Editing a minibinder against a bacterial cytochrome c

The target was cytochrome c from a Gammaproteobacteria bacterium.

Target sequence: MADAKGDIAYRQGAFKVVGGHMSSMVAIMRGQVRQENFAMHAQGMADIAKVIPSVFPEGSGEGKTEALAKIWTDKAGFEKRVNDFTSAAEGLAAAASGGDMSQIGPAFRKLGGSCKGCQDNYREEH

Starting binder: DDFDDFFGDDFDDFYYIVLAIAYGIMETVKSNPKMSREEKLALLREAIEAYRSAGYESPEAEEALRDLIFEIAEKYFPPDVLEEVLAEE

Computed backbone of the complex, before any changes:
């Protein structure tokens, strides 16, 4: 097993990158400012999503929560959710870079839904 | 623990996810002026469901998000669509 502390720290950093792109894109839409930067954030989301499948190596969960255990006990289900996220991020990046405004709305909605789908199924809730 | 950092610290994990869904829906409606009433209802229900099923760290974040979703809905949805969804609550 590689350095589990390092794997956990990397994973946490990767999710902070995801959060930063998401909150920036929301802010751009909400405030109608910095619209020229939306495509960069969308592409950044697609890029970081590519590493997400690899940031959950065996042994990096420790069994602390049922949500964490389910990631490794239901790998196919989790991988499907990650692929949905990656697909949605790539779709948003394509819509944004191509200037297809009729596709940006549906793509951003789908990205949000994929994030929620993963959180709802693979993270501990109260 | 590994998931509690998804969207940072000021609001719960679902705040920006729900806003992304809500703003995505609003842009969809804005960009498709020939959208049917039924399609608009389905989208608005999706936003409301995302809000209702989200986990919130604070009542203040929950209330702020609720108010924002309805403010957005009033701007982009006809009053009869909004009233129908509210009557379902």
């Amino acid at each position: 097993m590689a350095d589990a502390k390092g794997d956990i720290a990397y994973r946490q950093g990767a999710f902070k990158v995801v959060g930063g792109h998401m909150s920036s894109m929301v802010a751009i839409m909400r405030g109608q400012v910095r619209q020229e930067n939306f495509a960069m954030h969308a592409q950044g989301m697609a890029d970081i999503a590519k590493v997400i499948p690899s940031v959950f190596p065996e042994g990096s969960g420790e069994g602390k929560t049922e949500a964490l255990a389910k990631i490794w006990t239901d790998k196919a289900g989790f991988e499907k959710r990650v692929n949905d996220f990656t697909s949605a991020a790539e779709g948003l990046a394509a819509a944004a870079s191509g200037g297809d405004m009729s596709q940006i709305g549906p793509a951003f909605r789908k990205l949000g839904g994929s994030c929620k789908g993963c959180q709802d199924n693979y993270r501990e809730e109260h | 623990d590994d998931f509690d950092d998804f969207f940072g610290d000021d609001f719960d994990d679902f705040y920006y996810i729900v806003l992304a869904i809500a703003y995505g829906i609003m842009e969809t409606v804005k960009s498709n002026p020939k959208m049917s009433r039924e399609e608009k209802l389905a989208l608005l229900r999706e936003a409301i469901e995302a809000y209702r099923s989200a986990g919130y760290e604070s009542p203040e974040a929950e209330e702020a998000l609720r108010d924002l979703i309805f403010e957005i809905a009033e701007k982009y949805f006809p009053p009869d669509v909004l009233e129908e969804v509210l009557a379902e609550e």

Nothing here was measured; every structure and outcome is a computed prediction.

The first round made p.Glu27Gly in the binder's first helix, where the glutamate lay against target Met29 and Gly105. Predicted binding was far weaker, and the edit was dropped. The complex could no longer be placed with confidence. Glycine removes the side chain's packing and tends to loosen a helix, and either could have mattered.

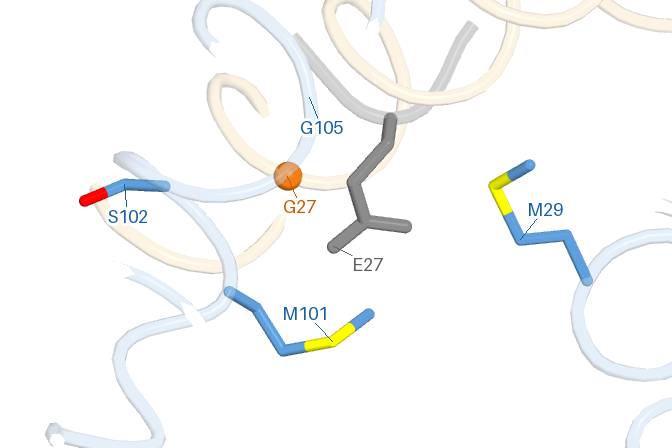
Close-up of p.Glu27Gly near target Met29, Met101, Ser102 and Gly105, with the old side chain gray, the new one orange and target residues blue. Here and below, any dashes link polar atoms that lie close in one sampled model; some don't hold up in repeat predictions, and the text doesn't count them.

Next came p.Tyr23Leu, in the same helix. The tyrosine rested on target Val26, Met29 and Arg30. This variant was predicted to bind more tightly and became the parent sequence. Leucine kept those partners while the binder shifted its position, suggesting that a compact aliphatic side chain suited this largely greasy patch better than a phenol ring.

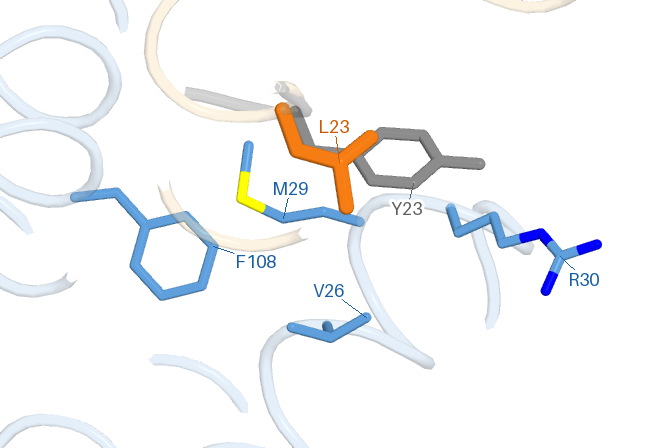
Position 23, p.Tyr23Leu, with target Val26, Met29, Arg30 and Phe108.

The edit p.Phe11Gln replaced a binder loop residue that had no lasting contact with the target. Computed binding stayed about level, so the parent sequence stood. Glutamine found no partner either.

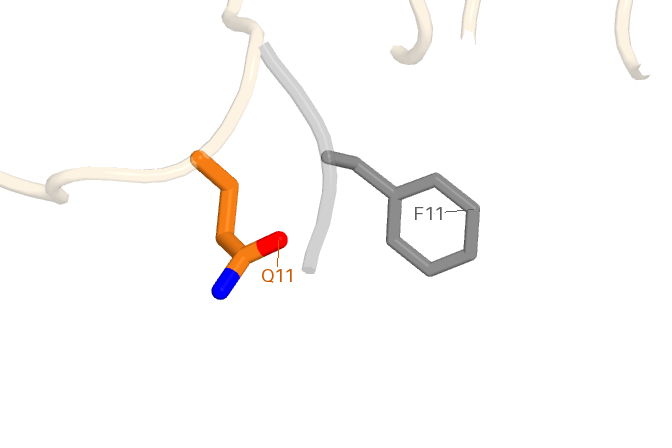
The old and new binders overlaid at p.Phe11Gln, with no target residue close enough to draw.

In the same loop, p.Phe6Leu changed a ring that lay on target Phe15. The predicted effect was neutral, and the edit was left behind. Leucine also reached Phe15, so that contact apparently did not require an aromatic group.

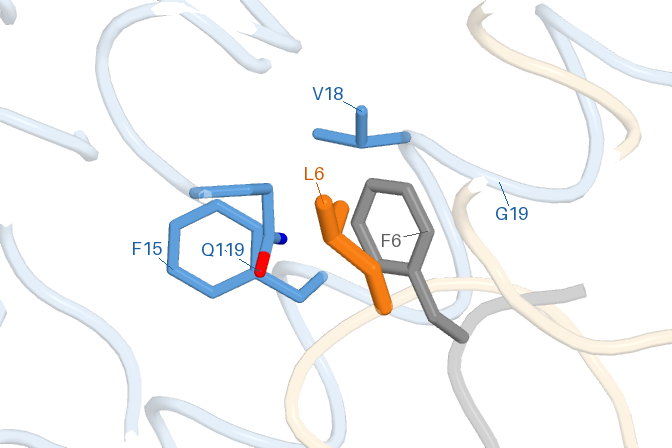
Close-up of p.Phe6Leu beside target Phe15, Val18, Gly19 and Gln119.

Back in the first helix, p.Ile17Ser removed a side chain that touched target Cys115, Lys116 and Gln119. Predicted binding hardly moved, and the parent sequence was retained. Serine stayed against Lys116 and hydrogen-bonded to Gln119, while binder Val18 picked up target Lys116 and binder Leu23 reached target Phe108. These gains may have offset the lost bulk.

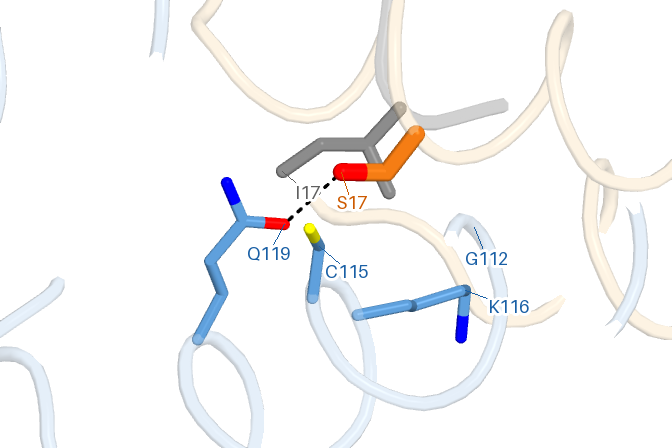
The site of p.Ile17Ser, with target Gly112, Cys115, Lys116 and Gln119.

The following round tried p.Tyr51Trp in the second helix, where the tyrosine made no persistent target contact. Computed binding went up, and this became the parent sequence. Tryptophan also stayed clear of the target, so the contacts did not explain the gain. Better packing within the binder was one possibility.

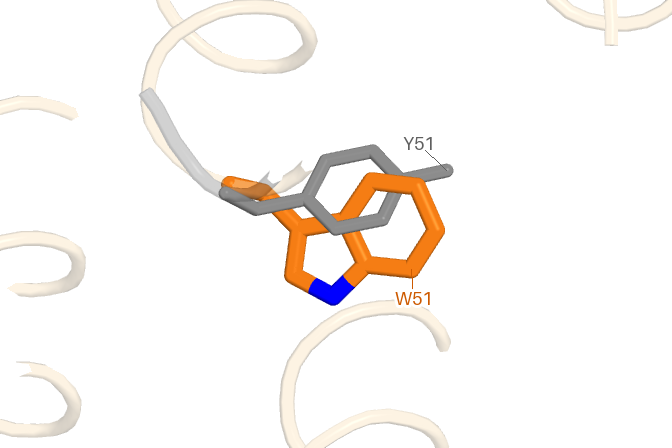
Close-up of p.Tyr51Trp, with no target residue within drawing range.

Then came p.Ser53Ile + p.Ala54Gln, at the end of the second helix. The serine hydrogen-bonded to target Lys116, which the alanine only grazed. The pair was expected to make a much weaker binder and was discarded. Isoleucine touched Lys116 without the hydrogen bond, glutamine had no regular partner, and the binder moved on the target. Losing the hydroxyl may have hurt, but the round could not separate the edits.

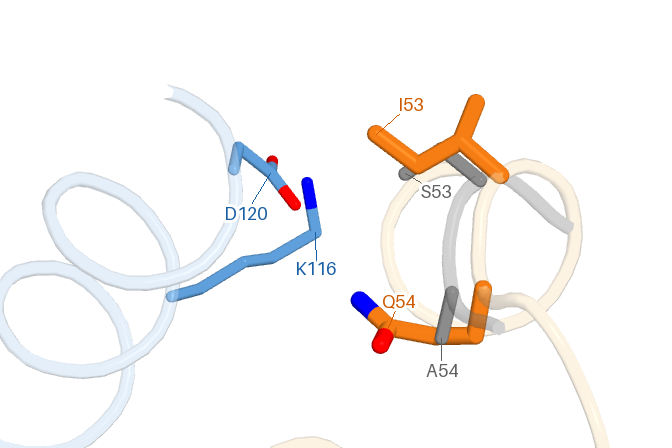
The pair p.Ser53Ile + p.Ala54Gln, with target Lys116 and Asp120.

The edit p.Gly24Ser added a side chain in the first helix, where glycine just brushed target Gly105, Pro106, Phe108 and Arg109. Computed binding went down sharply, and glycine stayed. Serine pressed on Phe108 and Arg109 and hydrogen-bonded to the Arg109 backbone. However, binder Ala20, Ile21 and Leu23 lost target Met22, Gly113 and Met29, respectively. Even this small addition probably wedged the helix away from the surface.

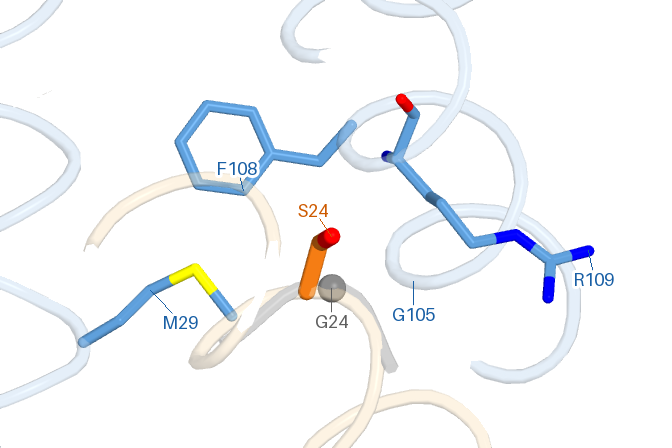
Position 24, p.Gly24Ser, facing target Met29, Gly105, Phe108 and Arg109.

With p.Ala54Arg, the loop alanine that skimmed target Lys116 was changed alone. The predicted effect was negative, and the edit was not kept. Arginine made only glancing contact with target Gln119, Asp120, Glu125 and His126, while binder Phe14 lost target Gln119 and binder Glu27 lost target Met101. Together with the glutamine variant, this hinted that long side chains fitted poorly here.

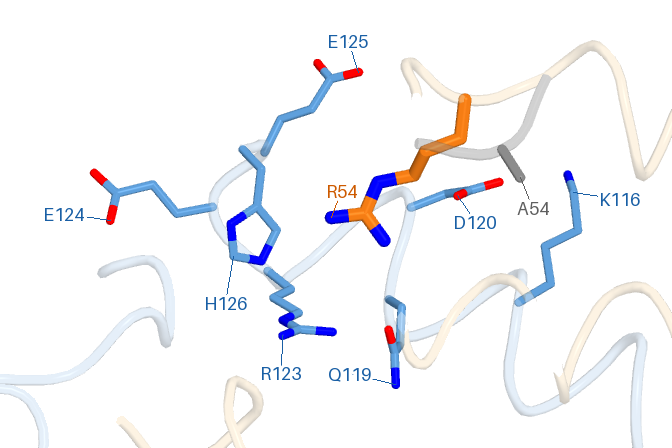
Close-up of p.Ala54Arg with target Lys116, Gln119, Asp120 and Arg123 through His126.

Near the binder's N terminus, p.Phe3Lys replaced a ring that lightly touched target Glu66. Predicted binding was essentially unchanged, as was the parent sequence. Despite its opposite charge, lysine formed no lasting pair with Glu66, perhaps because the loop was mobile.

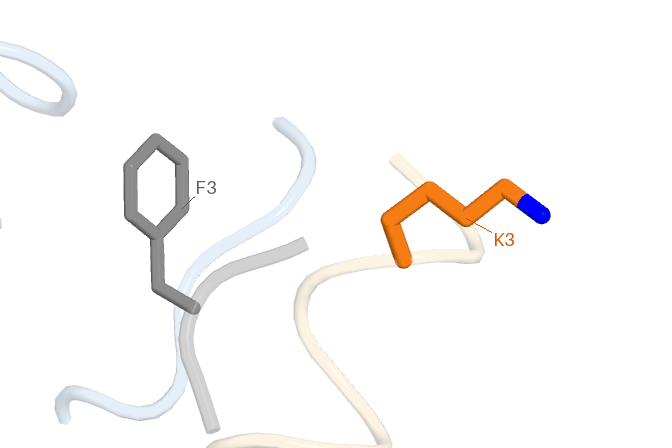
An overlay of the old and new binders at p.Phe3Lys, with no target residue near enough to show.

The next edit, p.Thr28Gly, removed a first-helix side chain that sat on target Pro106. The variant was predicted to bind about as well and was not adopted. Glycine only skirted target Gly105 and Pro106, so the threonine's packing seemed dispensable.

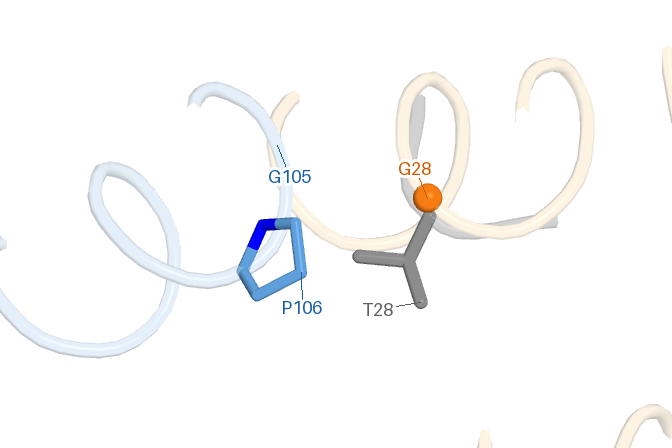
The site of p.Thr28Gly beside target Gly105 and Pro106.

In the N-terminal loop, p.Phe7Met changed a residue that touched target Phe15, Cys115 and Gln119. Computed binding held steady, and phenylalanine remained. Methionine lay on target Gly19 instead, and binder Ile17 lost target Gln119. The loop apparently had more than one acceptable resting place.

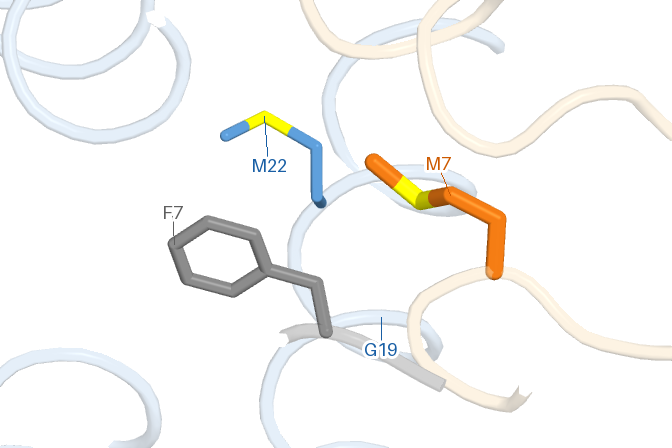
The old and new binders superposed at p.Phe7Met, with target Gly19 and Met22.

In the third helix, p.Leu68Glu put an acid where leucine leaned on target Arg30. The predicted effect was negligible, and the edit was set aside. Glutamate kept the contact and added a salt bridge. Binder Tyr15 and Ile72 also engaged Arg30, and binder Asp4 paired with target Arg123. Exposed charge pairs often gain little over contact with water, which may explain the flat result.

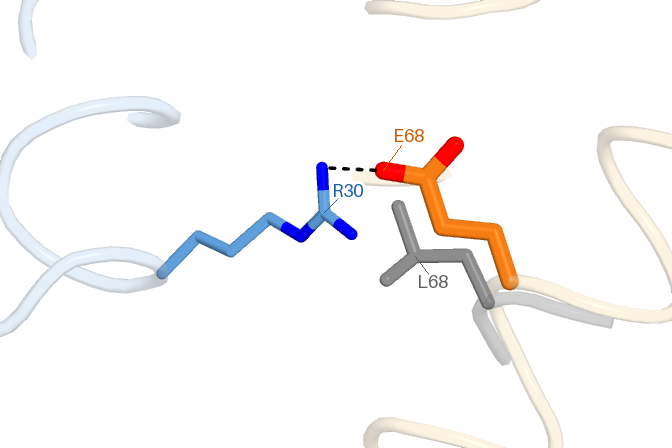
Close-up of p.Leu68Glu with target Arg30.

Another round combined p.Phe11Gln + p.Ile17Ser. The phenylalanine had no regular target partner, while the isoleucine touched target Cys115, Lys116 and Gln119. Predicted binding was stronger, and both edits entered the parent sequence. Gln11 remained free of the target. Ser17 kept Cys115 and Lys116 and hydrogen-bonded to Gln119, and binder Val18 gained Lys116. Each edit had been neutral alone, before Trp51 was present, so small benefits may have added up or depended on that background. Neither could take sole credit.

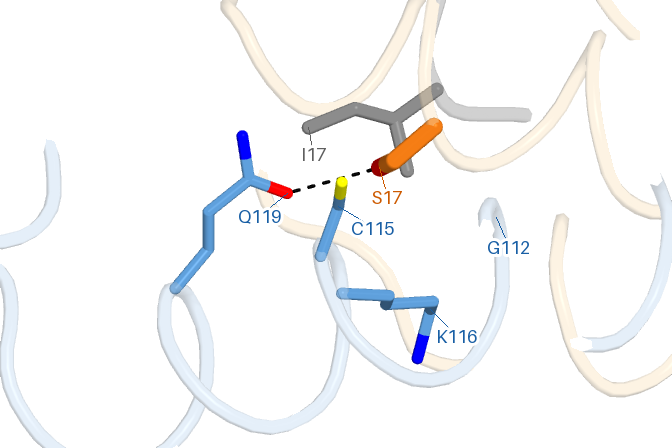
The p.Ile17Ser edit of the pair, with target Gly112, Cys115, Lys116 and Gln119.

The edit p.Ile21Asn altered a first-helix residue lying across target Gly112, Gly113 and Lys116. This variant was predicted to bind more weakly, so isoleucine stayed. Asparagine retained only Gly112 and hydrogen-bonded to the target Arg109 backbone. Binder Thr28 and Leu43 gained target Pro106 and Arg109, respectively, but binder Glu27 and Ser31 let go of target Met101. The flat surface left by the glycines probably favored a nonpolar cover.

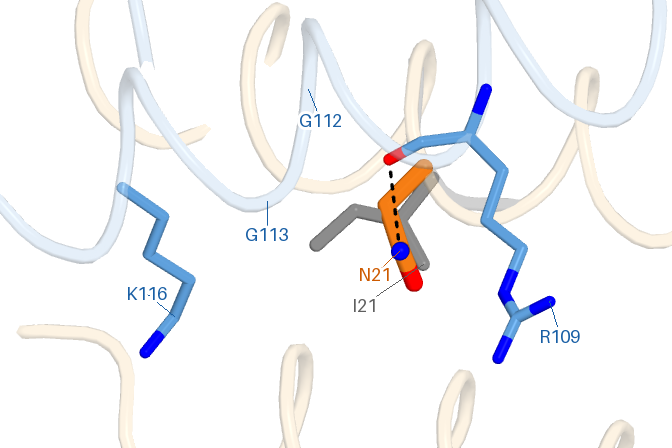
Position 21, p.Ile21Asn, against target Arg109, Gly112, Gly113 and Lys116.

In the same helix, p.Tyr16Leu replaced a ring resting on target Ser23 and Val26. Computed binding was much the same, and the edit was not carried forward. Leucine covered the same residues, suggesting that nonpolar bulk was enough.

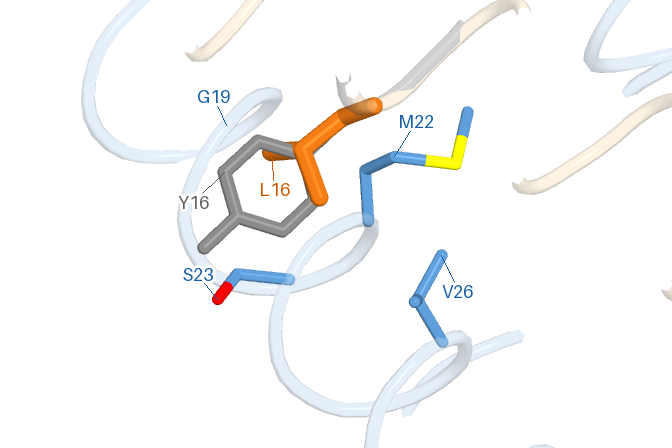
Close-up of p.Tyr16Leu with target Gly19, Met22, Ser23 and Val26.

The edit p.Ser53Thr returned to the binder serine that hydrogen-bonded to target Lys116. Predicted binding showed no real change, and the parent sequence stood. Threonine kept the hydrogen bond, and binder Phe7 gained target Cys115 and Gln119. Tolerance of this branched side chain fitted the idea that the hydroxyl was what mattered.

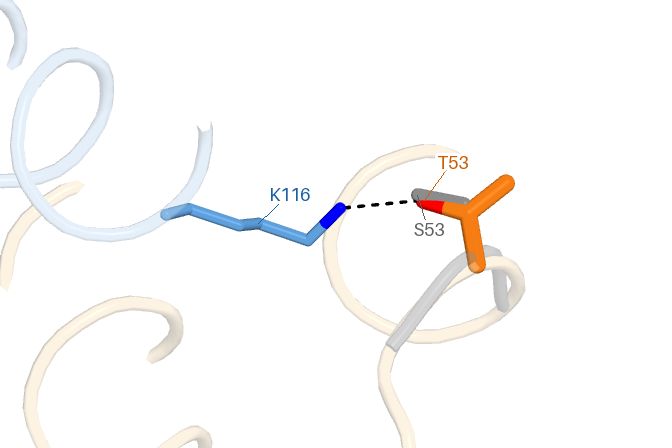
The site of p.Ser53Thr, with target Lys116.

The best design overall carried p.Phe11Gln + p.Ile17Ser + p.Tyr23Leu + p.Tyr51Trp. It was expected to be a far stronger binder than the start, with a confidently modelled interface.

Final binder: DDFDDFFGDDQDDFYYSVLAIALGIMETVKSNPKMSREEKLALLREAIEAWRSAGYESPEAEEALRDLIFEIAEKYFPPDVLEEVLAEE

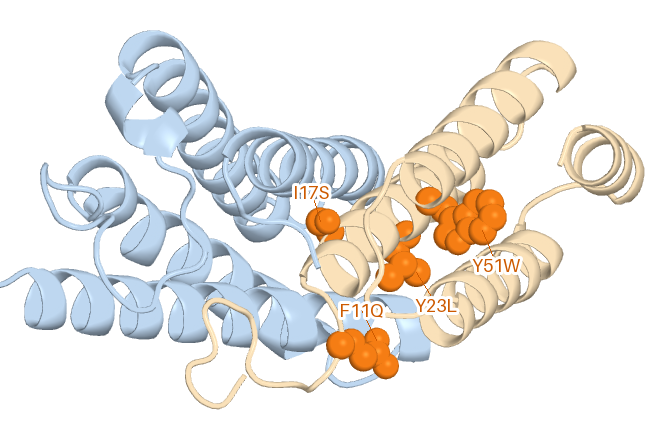
The whole final complex, with the target pale blue, the binder pale orange and side chains that differ from the start as orange spheres.

For this target, the predictions favored a first helix lying close against the surface. Its key binder positions were Leu23, a compact hydrophobe on target Val26, Met29, Arg30 and Phe108; Gly24, leaving room at target Phe108 and Arg109; Ile21, covering target Gly112 and Gly113; and Glu27, reaching target Met29, Met101 and Gly105, though only glycine was tested in its place. Around these, the models favored a hydroxyl at binder position 53 for target Lys116, a small residue at 54, and Ser17 facing target Gln119, in combination with Gln11. Trp51 helped without a steady target contact, while binder positions 3, 6, 7, 16, 28 and 68 tolerated the substitutions tried.

The predictions argued against adding bulk at binder position 24, stripping the side chain from 27, making 21 polar or lengthening 54. New hydrogen bonds and salt bridges did not by themselves improve predicted binding, and were a poor trade when the first helix lost its close fit.